# Designing a minibinder against an Actinoalloteichus phosphotransferase

The target is a phosphotransferase family protein from Actinoalloteichus hymeniacidonis, possibly just one domain of it. Its binding site spans strands, neighboring loops and a stretch of helix.

Target sequence: MRSFRDPAQWSEWVPAVLLGTPSRSMWVAVSCNRAQGHILVEGHHPARRPSLAALTTGATTEVINALRYRRRRDITVPAIGNGLEDRELLVADPGDESALVTIRNTQSILGRWSVHTHRLPELCWALKHAHGLVSGTESAAAIVPTDLAATIAGGAP

The 85-residue starting binder, our initial working design, faces this site with helices 3 and 4.

Starting binder: MSGISESDIAEIRRLLRAGNAEGFEAFIERLVKKDITFEDFFALVSRAYRENLSEEEIDDWADYIDDLLAEFYELLKRKRRERAQ

The structures here are computed, so every effect on binding is a prediction rather than a measurement. All mutations are in the binder.

## 1. S46K/I58R/L69I

What happens with S46K in helix 3 and I58R/L69I in helix 4? The mutant badly underperforms in silico, with no reliable binding pose. In the working design, Ser46 rests on the target's Pro46, Ile58 grazes its Ala47, and Leu69 lies against its Trp27 and Pro46. Long cationic side chains or isoleucine's earlier branching may disturb this fit.

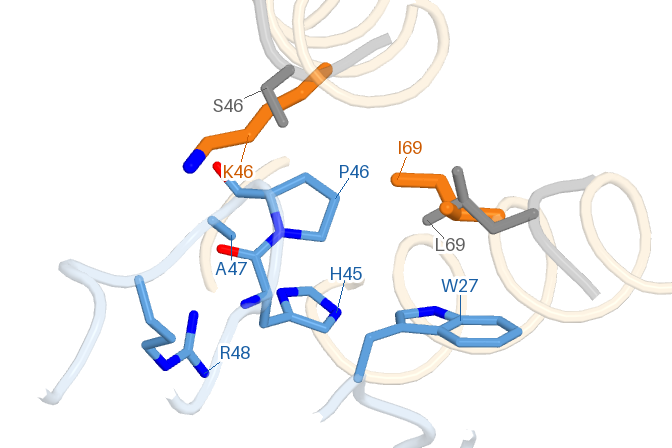
S46K and L69I near the target's Trp27 and Pro46, with old side chains gray, new ones orange and target residues blue. Here and below, any dashes link polar atoms that lie close in one sampled model; some don't hold up in repeat predictions, and the text doesn't count them.

## 2. A62F/D66T

How does helix 4 take A62F/D66T? The pair is predicted to diminish binding sharply, leaving the pose uncertain. Ala62 only brushes the target's Arg24, but Asp66 forms a salt bridge with that arginine and a hydrogen bond to the target's His45. Threonine cannot supply the charge, and phenylalanine may add crowding.

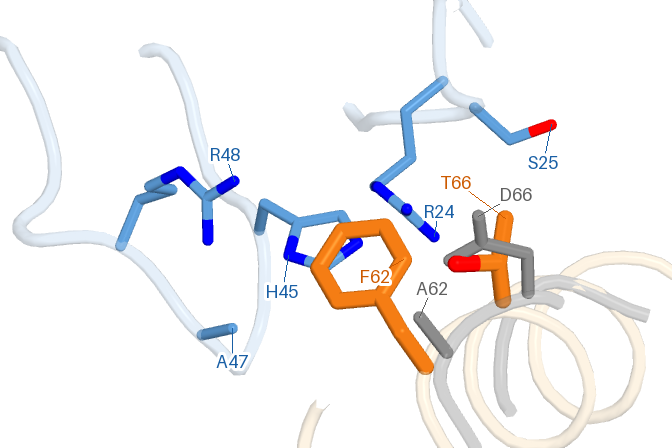
A62F and D66T beside the target's Arg24, Ser25 and His45.

## 3. R50E/I58M/L69A

What about R50E/I58M/L69A, spread over both helices? It falls far below the working design in silico, without a dependable pose. Glutamate cannot donate Arg50's hydrogen bond to the backbone of the target's Pro46, while alanine removes most of the Leu69 side chain that covers the target's Trp27. Methionine's effect at peripheral position 58 cannot be separated from these.

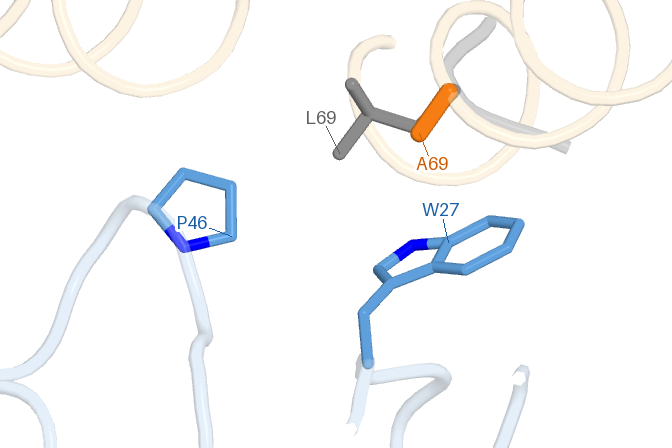
L69A next to the target's Trp27 and Pro46.

## 4. S46Y/L69W

Do the aromatic rings of S46Y/L69W suit the site? A steep drop in binding is predicted, and no convincing complex forms. Ser46 and Leu69 both already touch the target's Pro46, so there may be too little room for larger replacements.

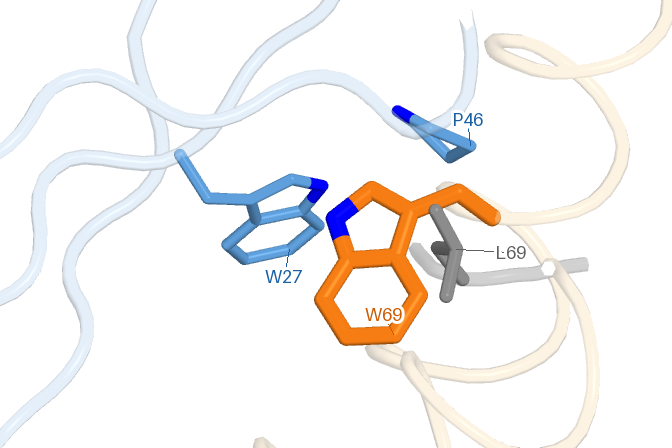
L69W alongside the target's Trp27 and Pro46.

## 5. F38L/Y49G

How does F38L/Y49G in helix 3 fare? It underperforms heavily in silico and finds no clear pose. Phe38 nestles against the target's Trp13 and Trp27, and Tyr49 against its Pro46 and Ala47. Losing both rings probably strips away packing, and glycine can also loosen a helix.

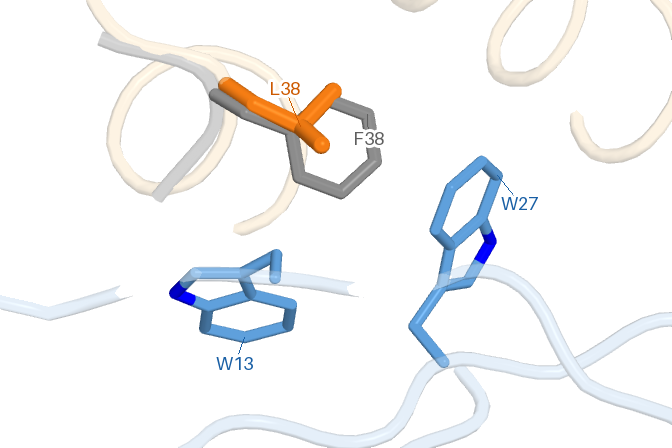
F38L by the target's Trp13 and Trp27.

## 6. E39Q/A62N/A70M

What does E39Q/A62N/A70M do? Predicted binding is essentially unchanged, although the pose shifts. Gln39 loses glutamate's salt bridge to the target's Arg5 but keeps the contacts with its Ser11 and Trp13. Asn62, like alanine, just skims the target's Arg24. Met70 reaches the target's Pro15 and Trp27, where alanine hardly touched the latter. Gains and losses may cancel, and the working design stays.

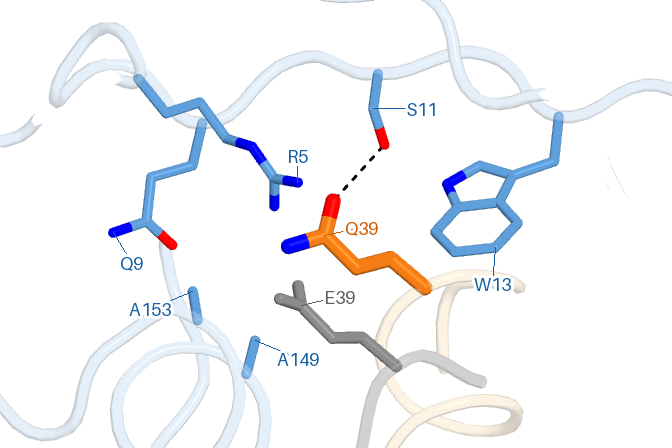
E39Q near the target's Arg5, Ser11 and Trp13.

## 7. F38W/F42S/D66E

Where does F38W/F42S/D66E lead? It is predicted to diminish binding greatly, with no trustworthy pose. Phe42 sits centrally, contacting the target's Trp13, Trp27, His44, His45 and Pro46, and serine would leave much of that surface bare. Tryptophan at 38 and glutamate at 66 preserve the chemistry, but their extra size may not fit.

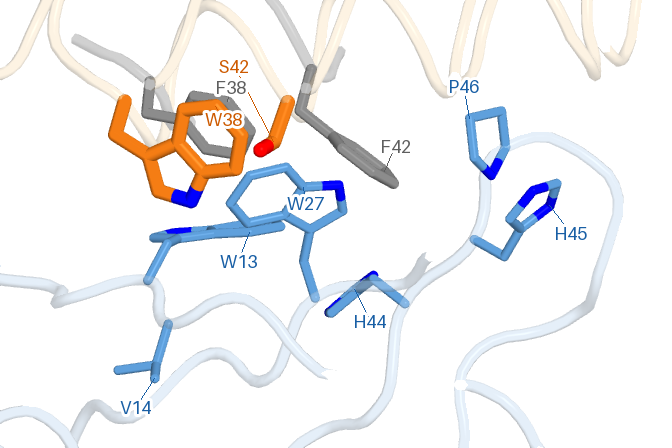
F42S and F38W among the target's Trp13, Trp27, His44, His45 and Pro46.

## 8. F38M/D63F

And if we try F38M/D63F? In silico, this mutant underperforms by a wide margin, its pose unresolved. Flexible methionine may be a poor substitute for Phe38's flat ring against the target's tryptophans, and phenylalanine cannot maintain Asp63's salt bridge to the target's Arg24.

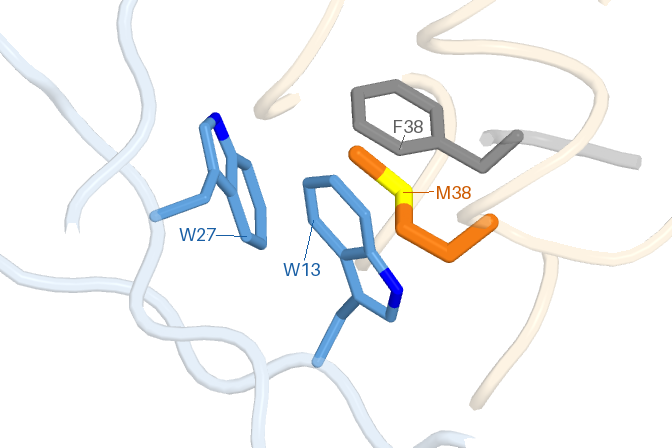
F38M facing the target's Trp13 and Trp27.

## 9. T37S/E39K/Y73W

How does T37S/E39K/Y73W compare? It outperforms the working design in silico and takes its place. Tyr73 lay against the target's Pro15 and Trp27. Trp73 keeps those contacts, reaches the target's Arg119 and hydrogen bonds to the backbone of its Trp13. Lys39 still touches that tryptophan, but loses the hydrogen bond to the target's Ser11 and puts a like charge near its Arg5. Loop position 37 makes no lasting contact either way. The larger indole ring at 73 is the likeliest source of the gain, though it is not tested alone.

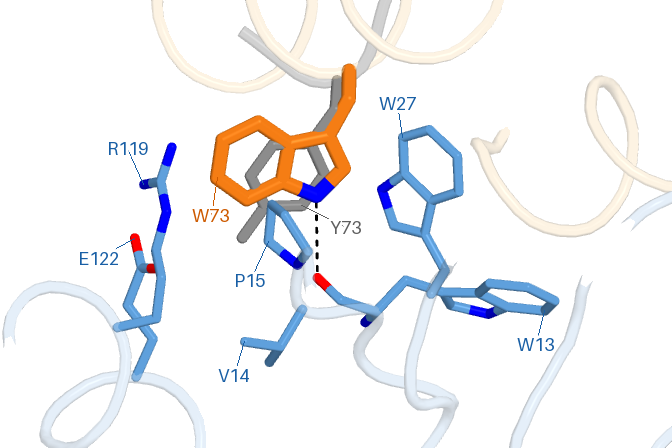
Y73W with the target's Trp13, Pro15, Trp27 and Arg119.

## 10. F38Q/I58P

What follows from adding F38Q/I58P? The models predict much weaker binding and give no secure pose. Polar glutamine replaces the ring lying on the target's Trp13 and Trp27. Ile58 contributes little contact, but proline lacks a backbone amide hydrogen and could distort helix 4.

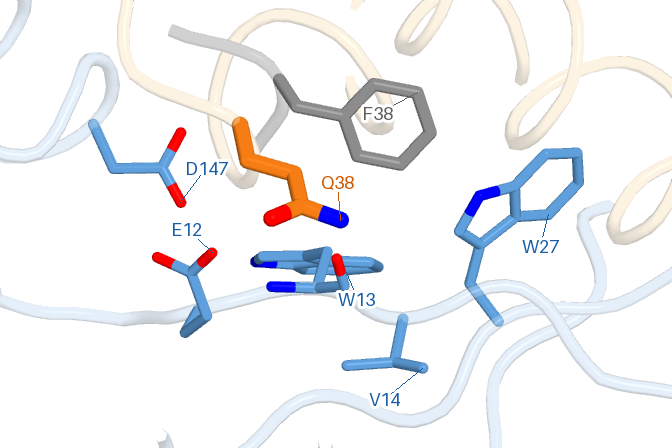
F38Q close to the target's Trp13 and Trp27.

## 11. A43F/I58Q

What is the effect of A43F/I58Q? The pair is predicted to boost binding and joins the working design. Ala43 had no steady contact, whereas Phe43 settles against the target's Trp13 and His44. Gln58 gives up isoleucine's faint touch on the target's Ala47. This suggests that the added aromatic packing helps, although glutamine may contribute indirectly.

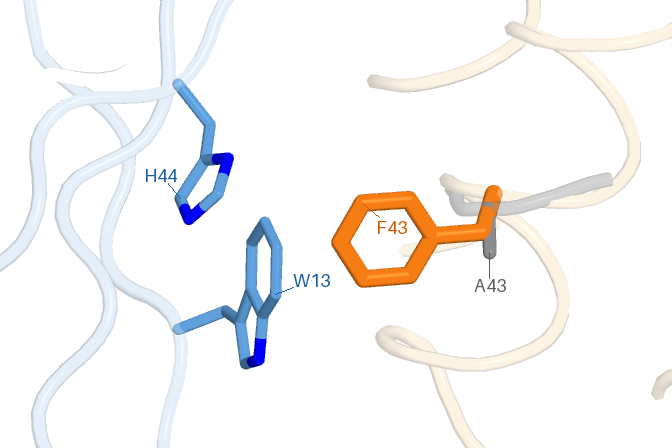
A43F against the target's Trp13 and His44.

## 12. F43Y/A62S/L69T

How do the hydroxyl groups of F43Y/A62S/L69T play out? The mutant severely underperforms in silico, lacking a credible pose. Threonine is shorter and more polar than Leu69, so it probably covers the target's Trp27 and Pro46 poorly. Tyrosine's hydroxyl might also fit badly near the target's Trp13 and His44, while position 62 has little contact to lose.

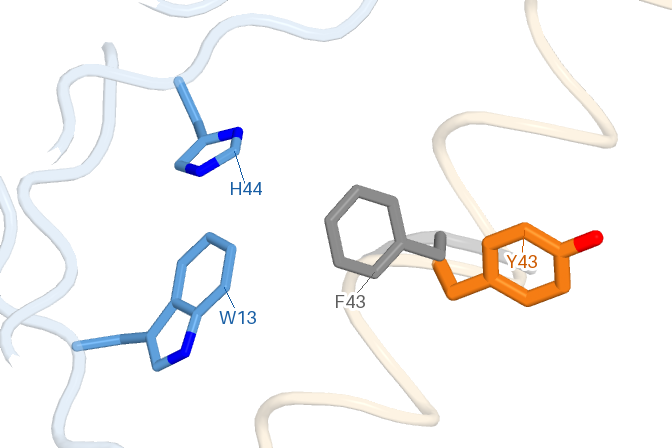
F43Y beside the target's Trp13 and His44.

## 13. F42S/A70P/E74F

What becomes of F42S/A70P/E74F? Predicted binding drops drastically, and the pose is undefined. Serine again removes the central Phe42 ring, proline may kink helix 4 beside the target's Trp27, and phenylalanine cannot keep Glu74's salt bridge to the target's Arg119. Any of these could be responsible.

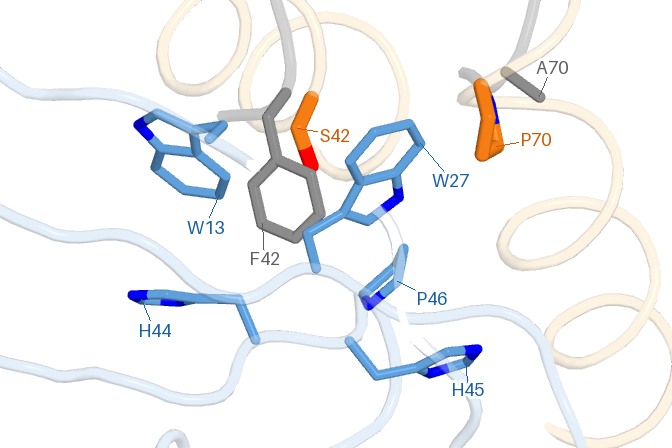
F42S and A70P near the target's Trp13, Trp27, His45 and Pro46.

## 14. F38Y/W73D

How does the site respond to F38Y/W73D? The mutant is predicted to diminish binding substantially, with no well-defined complex. Aspartate cannot reproduce Trp73's broad packing or its hydrogen bond to the target's Trp13 backbone, and it brings charge toward the target's Pro15 and Trp27. That loss could mask whatever tyrosine does in place of Phe38.

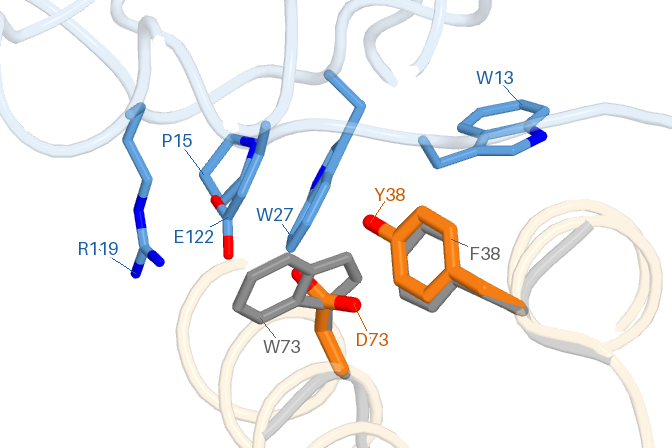
W73D and F38Y around the target's Trp13, Pro15, Trp27 and Arg119.

## 15. F42Y/R50S

What does F42Y/R50S in helix 3 change? It performs about equally in silico, so the working design stays. Tyr42 retains phenylalanine's packing and adds a hydrogen bond to the backbone of the target's His45. Ser50 loses arginine's hydrogen bond to the target's Pro46. One bond may offset the other, or neither may matter much.

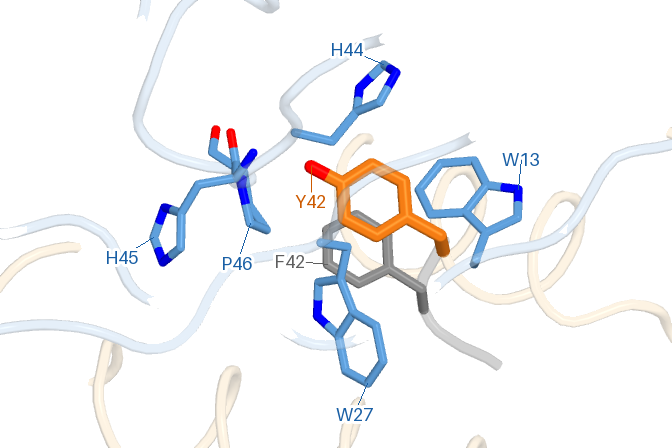
F42Y amid the target's Trp13, Trp27, His44, His45 and Pro46.

## What the predictions favor

The best design comes from mutant 11 and carries T37S/E39K/A43F/I58Q/Y73W. It far outperforms the starting binder in silico, with a confidently modeled interface.

Final binder: MSGISESDIAEIRRLLRAGNAEGFEAFIERLVKKDISFKDFFFLVSRAYRENLSEEEQDDWADYIDDLLAEFWELLKRKRRERAQ

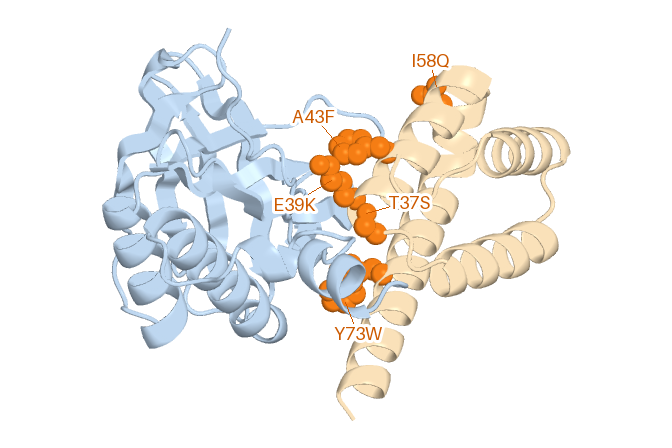
The final complex, with the target pale blue, the binder pale orange and side chains that differ from the start as orange spheres.

The predictions favor a hydrophobic, largely aromatic core over the target's Trp13, Pro15, Trp27, His44 and Pro46. On the binder, that means Phe38, phenylalanine or tyrosine at 42, Phe43, Leu69 and Trp73, with a small residue at 46. Every mutant altering Phe38 or Leu69 does far worse in silico, though each also carries other mutations.

Around the core, the favored design pairs opposite charges. The binder's Asp63 and Asp66 meet the target's Arg24, while its Glu74, Lys77 and Arg80 meet the target's Arg119, Glu122 and Glu12, respectively. The last two pairs are untested. Positions 39, 50 and 58 appear to allow some variation.

The models argue against shrinking the core rings, resizing Leu69, crowding the target's Pro46, removing the acids facing its Arg24, or putting proline in helix 4.